# A minibinder at the edge of a lipoyl-binding domain

Let's begin with a histidine. It sits on a strand of our target, a bacterial lipoyl-binding domain-containing protein, and offers a partner both a backbone to pair with and a ring to lean on. That partner is a 75-residue minibinder.

Here is the target: MSDPIEILSVEEDVLVLSFDKRLLAQIGDIEDLDFPEEGDEISQGDEIVTIFGSDDDLVIHAPISGLILEVNEAFPQEVAKGKTWLFKIEANEPEDLFKFEED

And here is the starting binder: GKNLPRFYPPPFKKKEKGIVSVYVPAAEFESVEEAVEEYYREALKKYPDYDVTIEAEYDPKRDLIYLLIHMEKKQ

Our histidine is the target's His61. The binder's first strand runs alongside it, making backbone hydrogen bonds to target Asp57, Val59 and His61. At one end, a lysine-rich binder loop meets acidic side chains. At the other, the binder reaches the target's terminal segments.

Every structure and outcome here is a computed prediction, untested by experiment. Each variant mutates the best binder so far, which we'll call the incumbent.

## The basic loop and the third strand

We start with Lys13 to Arg, in the loop, and the predicted verdict on binding is an improvement. The lysine forms a salt bridge with target Asp34. The arginine instead pairs with target Asp32, rests against Phe52 and hydrogen-bonds through its backbone to Asp57, while binder Lys15 gives up several contacts. The gain may reflect a reseated loop more than anything unique to arginine. This variant becomes the incumbent.

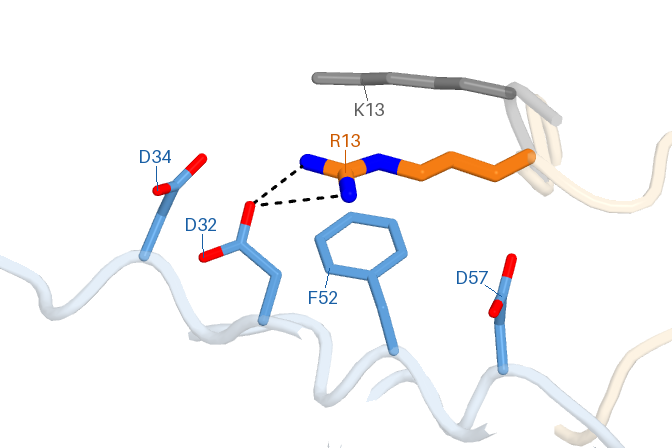
Binder Lys13 to Arg, with the old side chain in gray, the new one in orange, and target Asp32, Asp34, Phe52 and Asp57 in blue. In every panel, a dashed line is a polar contact in that particular model; the text follows the consensus of the predictions, so the two can differ.

With His70 to Asp, on the third strand, binding is likely on par with the incumbent. The histidine only grazes target Gln26, and the aspartate has no lasting partner, so there seems little to lose here. Contacts come and go elsewhere, and we keep the histidine.

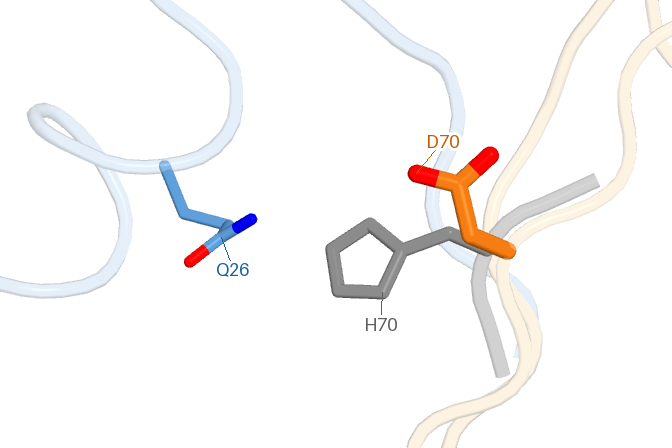
Binder His70 to Asp, near target Gln26.

Now take Arg62 to Glu, in the loop before that strand. The expected effect on affinity is detrimental. The arginine hydrogen-bonds to the backbone of target Leu8 and lies against Phe100. With glutamate, the binder cannot be placed reliably, plausibly because the target's acidic tail repels it. Arginine stays.

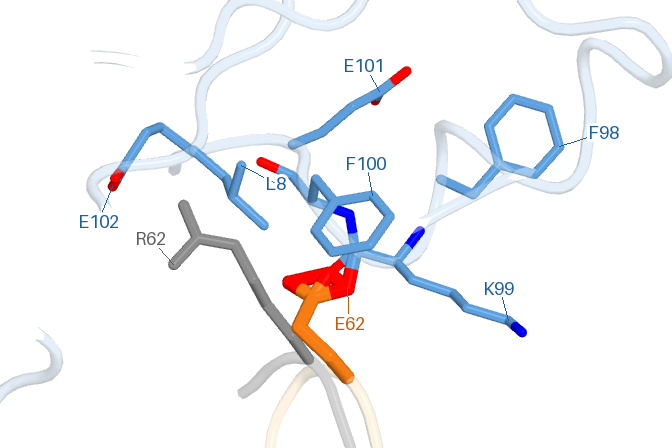
Binder Arg62 to Glu, with target Leu8 and Phe98 through Glu102.

## Beside the target's acidic turn

Under Gly18 to Ala, on the first strand, the interface is predicted to weaken. Glycine just brushes target Asp56 and Asp57, and the alanine variant yields no trustworthy arrangement. Perhaps a methyl group crowds the turn or restricts the backbone, but the contacts cannot tell us. We keep glycine.

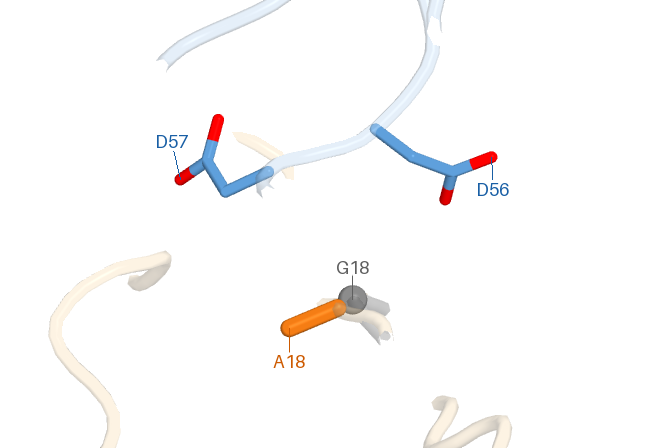
Binder Gly18 to Ala, beside target Asp56 and Asp57.

The Lys14 to Glu variant shows essentially unchanged computed binding. This loop lysine pairs with target Glu31, bonds to the Gly53 backbone and touches Ser54, and glutamate does none of that. However, binder Lys15 picks up target Gly53, Asp55 and Asp57, which probably compensates. The incumbent stands.

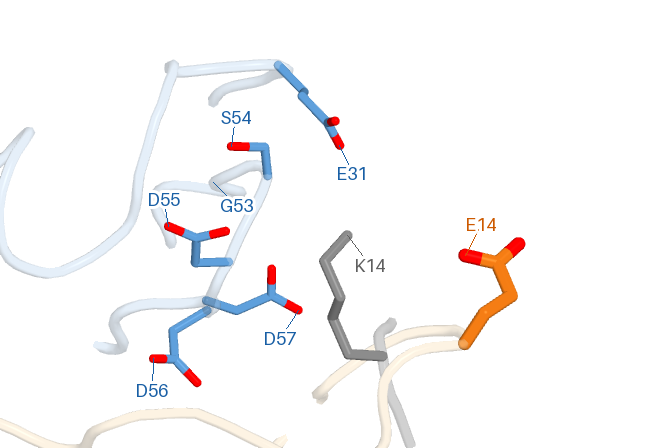
Binder Lys14 to Glu, with target Glu31 and Gly53 through Asp57.

## Around the target's two ends

Next comes Leu64 to Val, on the third strand, which is predicted to bind less tightly than the incumbent. Leucine rests on target Phe100, and the shorter valine apparently cannot reach it. Binder Glu55 also loses touch with target Met1. We stay with leucine.

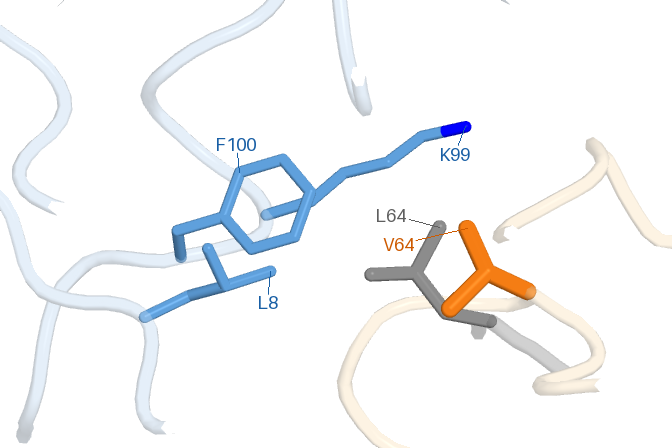
Binder Leu64 to Val, with target Leu8, Lys99 and Phe100.

For Leu64 to Lys, the computed verdict is that binding worsens. Leucine's contact with target Phe100 gives way to a complex too uncertain to interpret. Lysine has length but carries a charge, so the two substitutions together suggest a need for both reach and hydrophobicity. Leucine remains.

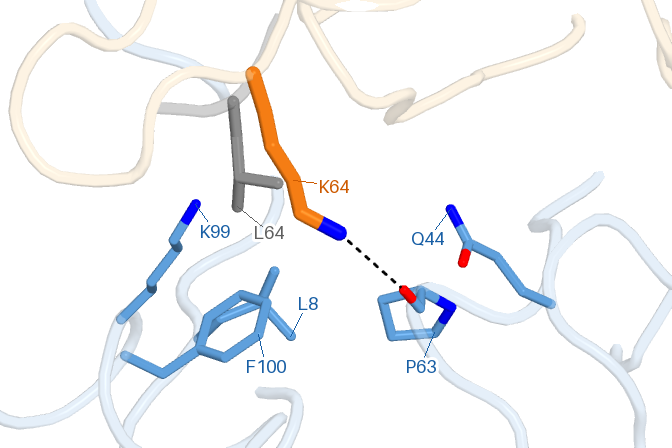
Binder Leu64 to Lys, with target Leu8, Gln44, Pro63, Lys99 and Phe100.

Now we combine Lys17 to Pro and Tyr23 to Asn, on the first strand, with Glu55 to Lys, on the second. Binding is likely far looser. In the incumbent, Lys17 pairs with target Asp56, Tyr23 engages target Glu6, Leu8 and Gln44, and Glu55 touches target Met1. The variant has no dependable binding geometry. Proline could disturb the strand, and asparagine gives up an aromatic surface, but we cannot apportion blame. None is carried forward.

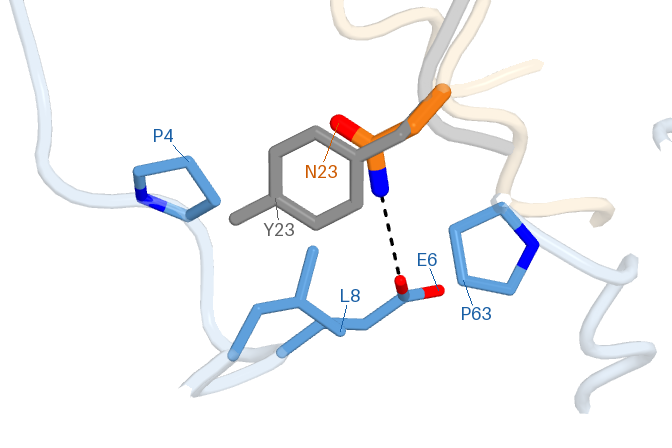
Binder Tyr23 to Asn, with target Pro4, Glu6, Leu8 and Pro63.

For Tyr66 to Phe, on the third strand, the predicted effect on affinity is beneficial. The ring keeps target Pro4 and Glu6 and trades Met1 for Ile5. Without its hydroxyl, it may settle more comfortably on this largely nonpolar patch. Farther away, binder Lys17 gains a hydrogen bond to the backbone of target Asp55. This is our new incumbent.

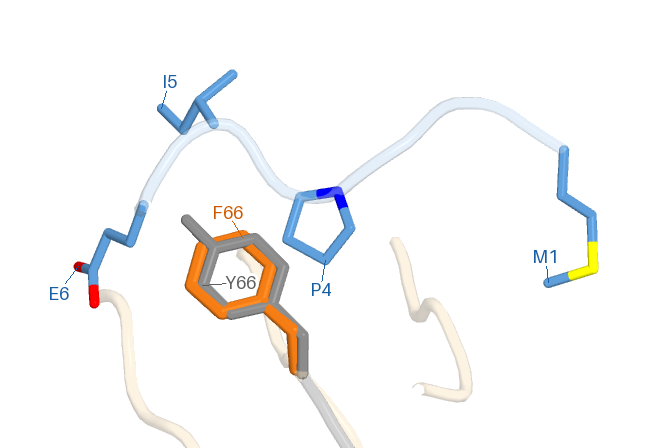
Binder Tyr66 to Phe, with target Met1, Pro4, Ile5 and Glu6.

Under Glu30 to Lys, the modelled interface becomes neither stronger nor weaker. Neither side chain at this loop position holds on to the target, which probably explains why reversing the charge matters so little. Binder Phe12 shifts from target Val59 to Asp57, and we leave the mutation behind.

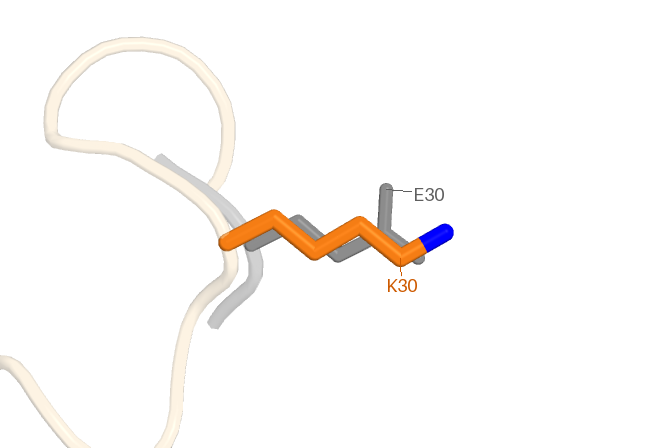
Binder Glu30 to Lys, with no target residue near enough to draw.

The Tyr23 to Trp variant shows improved predicted binding. Both rings cover target Glu6, Leu8 and Pro63, but tryptophan also reaches Pro4. A hydrogen bond to target Glu6 replaces the earlier bonds to that residue's backbone and to Gln44. The broader indole seems to fill this patch better while still offering a hydrogen-bond donor. We carry it forward.

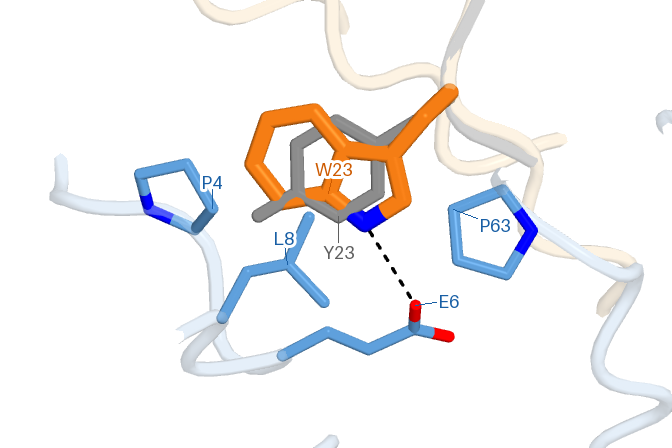
Binder Tyr23 to Trp, with target Pro4, Glu6, Leu8 and Pro63.

## Across the binder's sheet

The next variant combines Glu16 to Gly in the loop, Val20 to Phe on the first strand and Lys46 to Asn in the helix. It is predicted to bind more tightly than the incumbent. Valine touches target His61, whereas phenylalanine spans both Val59 and His61. Binder positions 16 and 46 make no persistent target contact before or after, but Lys14 gains bonds to target Glu31, Gly53 and Asp57. Wider packing could help, as could a more flexible loop, and we cannot separate them. All three mutations enter the incumbent.

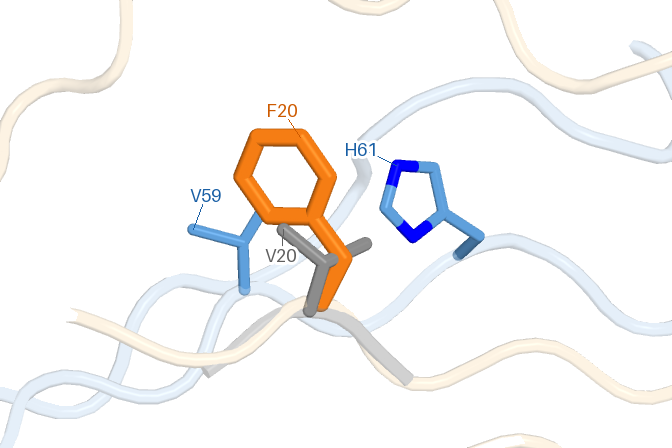
Binder Val20 to Phe, with target Val59 and His61.

What about Phe20 to Trp? The predicted verdict is worse binding. Tryptophan touches the same target residues, Val59 and His61, while binder Trp23 loses its packing against target Glu6. The bulkier ring may nudge the strand without adding anything useful. We keep phenylalanine.

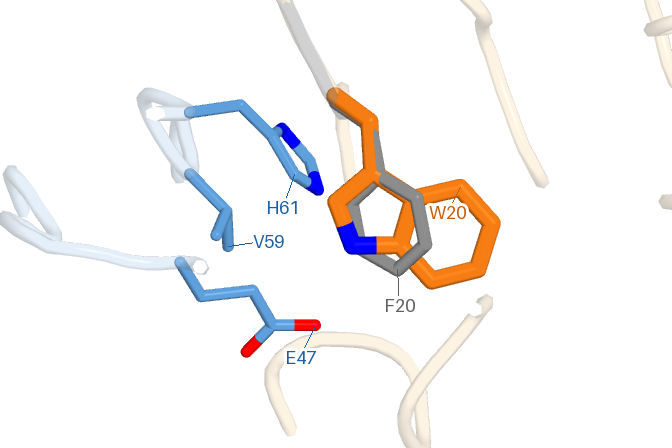
Binder Phe20 to Trp, with target Glu47, Val59 and His61.

With Phe66 to Ile, we expect far looser binding. The ring covers target Pro4, Ile5 and Glu6, but isoleucine retains only Pro4. Binder Trp23 also loses target Pro63, binder Glu57 loses target Ser2, and binder Lys14 loses its salt bridge to target Asp57. Hydrophobicity alone seems insufficient where a broad, flat ring fits. The incumbent holds.

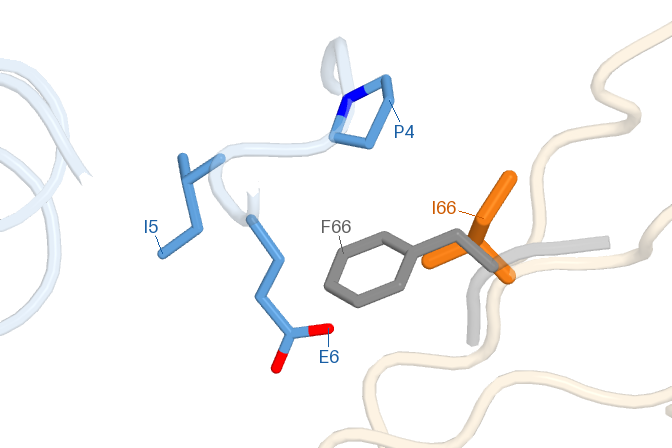
Binder Phe66 to Ile, with target Pro4, Ile5 and Glu6.

## The loop and the paired strand

Consider Pro11 to Leu and Lys14 to Arg, in the loop, together with Asp59 to Asn, on the second strand. The computed effect on affinity is detrimental. Leucine loses proline's contact with target Phe52. Arginine keeps the salt bridge to target Glu31 but drops lysine's contacts with Gly53, Ser54, Asp56 and Asp57. Binder position 59 has no stable partner either way, and Arg13 loses its backbone bond to target Asp57. The loop appears less well seated, though no single mutation can be blamed. We discard the set.

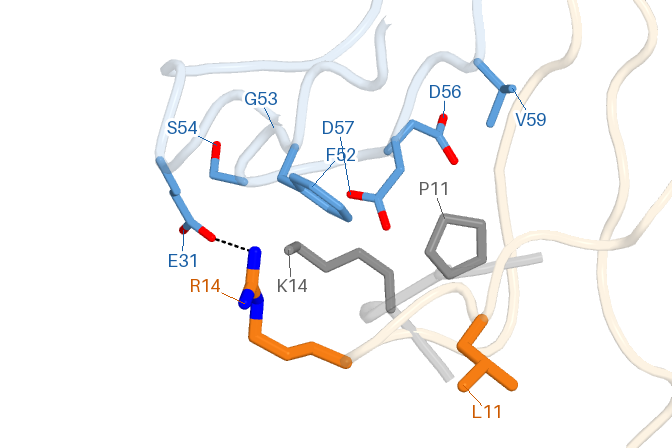
Binder Lys14 to Arg and Pro11 to Leu, with target Glu31, Phe52, Gly53, Ser54, Asp56, Asp57 and Val59.

Under Ser21 to Ala, in the middle of the first strand, the interface is predicted to become much weaker. Backbone pairing with target Val59 and His61 survives, but the hydrogen bond to Glu6 goes with the hydroxyl. Binder Lys14 and Lys17 also lose bonds to the acidic turn. Alanine does touch target Ile60, and binder Trp23 gains contacts, yet these apparently cannot replace the polar interactions. Serine stays.

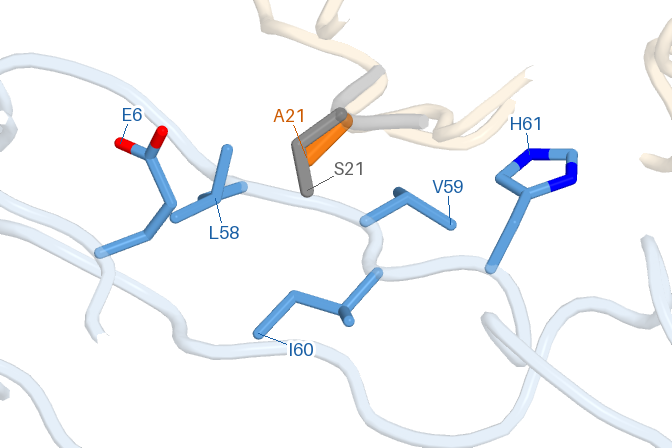
Binder Ser21 to Ala, with target Glu6 and Leu58 through His61.

The Phe12 to Lys variant shows reduced binding in the prediction. This loop position exchanges packing on target Val59 for salt bridges to Asp34 and Glu47. Meanwhile, binder Arg13 loses its bonds to target Asp32 and Asp57, and binder Lys14 loses its bridge to that same Asp57. The new charge pairs may pull the loop out of place. We retain phenylalanine.

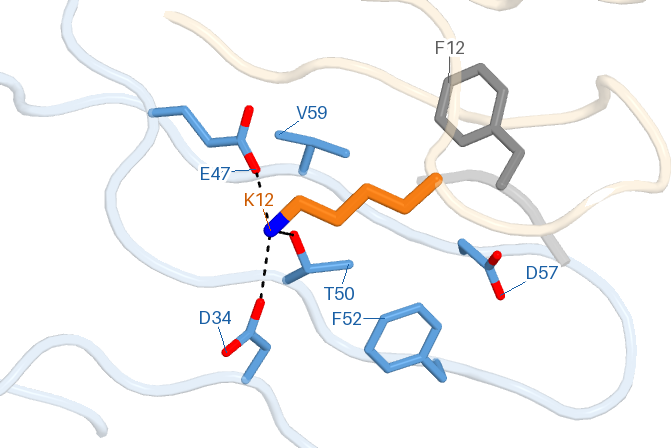
Binder Phe12 to Lys, with target Asp34, Glu47, Thr50, Phe52, Asp57 and Val59.

The Arg13 to Lys variant, which restores the starting residue, is expected to bind about as tightly as the incumbent. Lysine now keeps arginine's contacts with target Asp32, Phe52 and Asp57, although binder Lys14 loses its bridge to the last of these. In this background, either positive side chain seems able to seat the loop. Arginine remains in place.

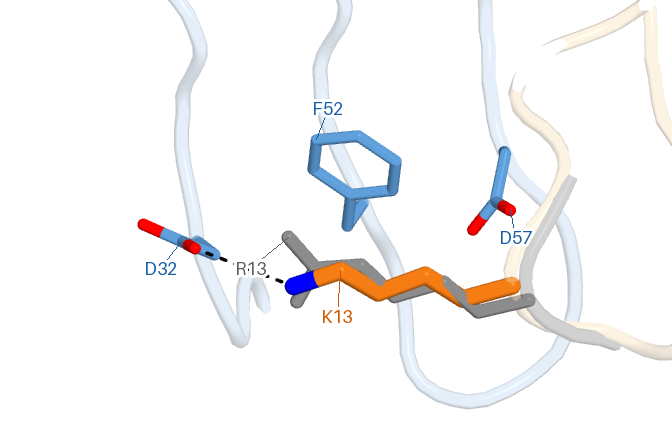
Binder Arg13 to Lys, with target Asp32, Phe52 and Asp57.

For Phe20 to Tyr, the computed verdict is that binding holds steady. Both rings lie against target Val59 and His61, and the added hydroxyl finds no target partner, so it seems merely tolerated. The incumbent is unchanged.

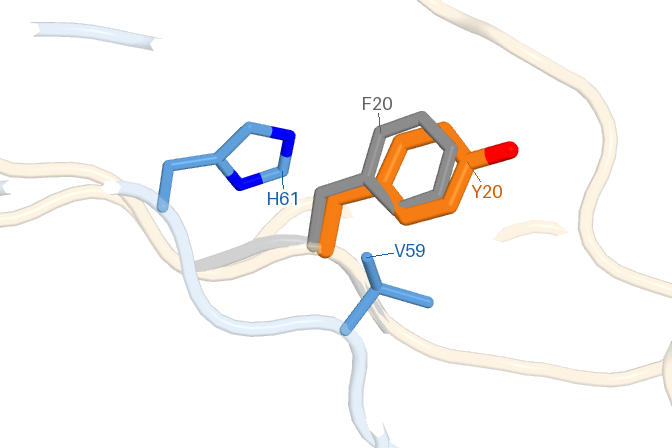
Binder Phe20 to Tyr, with target Val59 and His61.

## The whole interface

The best design overall carries Lys13 to Arg, Glu16 to Gly, Val20 to Phe, Tyr23 to Trp, Lys46 to Asn and Tyr66 to Phe. It is predicted to bind far better than the starting binder, and its interface is modelled with confidence.

Here is its sequence: GKNLPRFYPPPFRKKGKGIFSVWVPAAEFESVEEAVEEYYREALKNYPDYDVTIEAEYDPKRDLIFLLIHMEKKQ

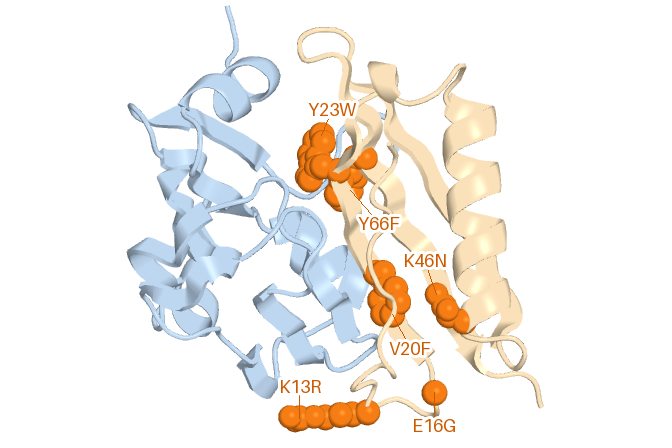
The final complex, with the target in pale blue, the binder in pale orange and side chains that differ from the start as orange spheres.

So what does this target want? The predictions favor a binder strand paired with target Asp57, Val59 and His61. Along that strand, they favor glycine at 18, phenylalanine or tyrosine at 20, and serine at 21 to hydrogen-bond with target Glu6. Against the target's N-terminal segment, they favor the flat rings of binder Trp23 and Phe66. Near its C-terminal tail, they prefer the positive charge of binder Arg62 and the nonpolar reach of Leu64.

In the binder's loop, they favor an aromatic residue at 12, followed by positive charges facing target Glu31, Asp32 and Asp57, with some freedom over which residue supplies them. They argue against lysine at binder position 12, alanine at 18 or 21, tryptophan at 20, an acid at 62, a short or charged residue at 64, and isoleucine at 66. Throughout, extra bulk or an extra salt bridge seems worthwhile only when the rest of the interface stays well seated.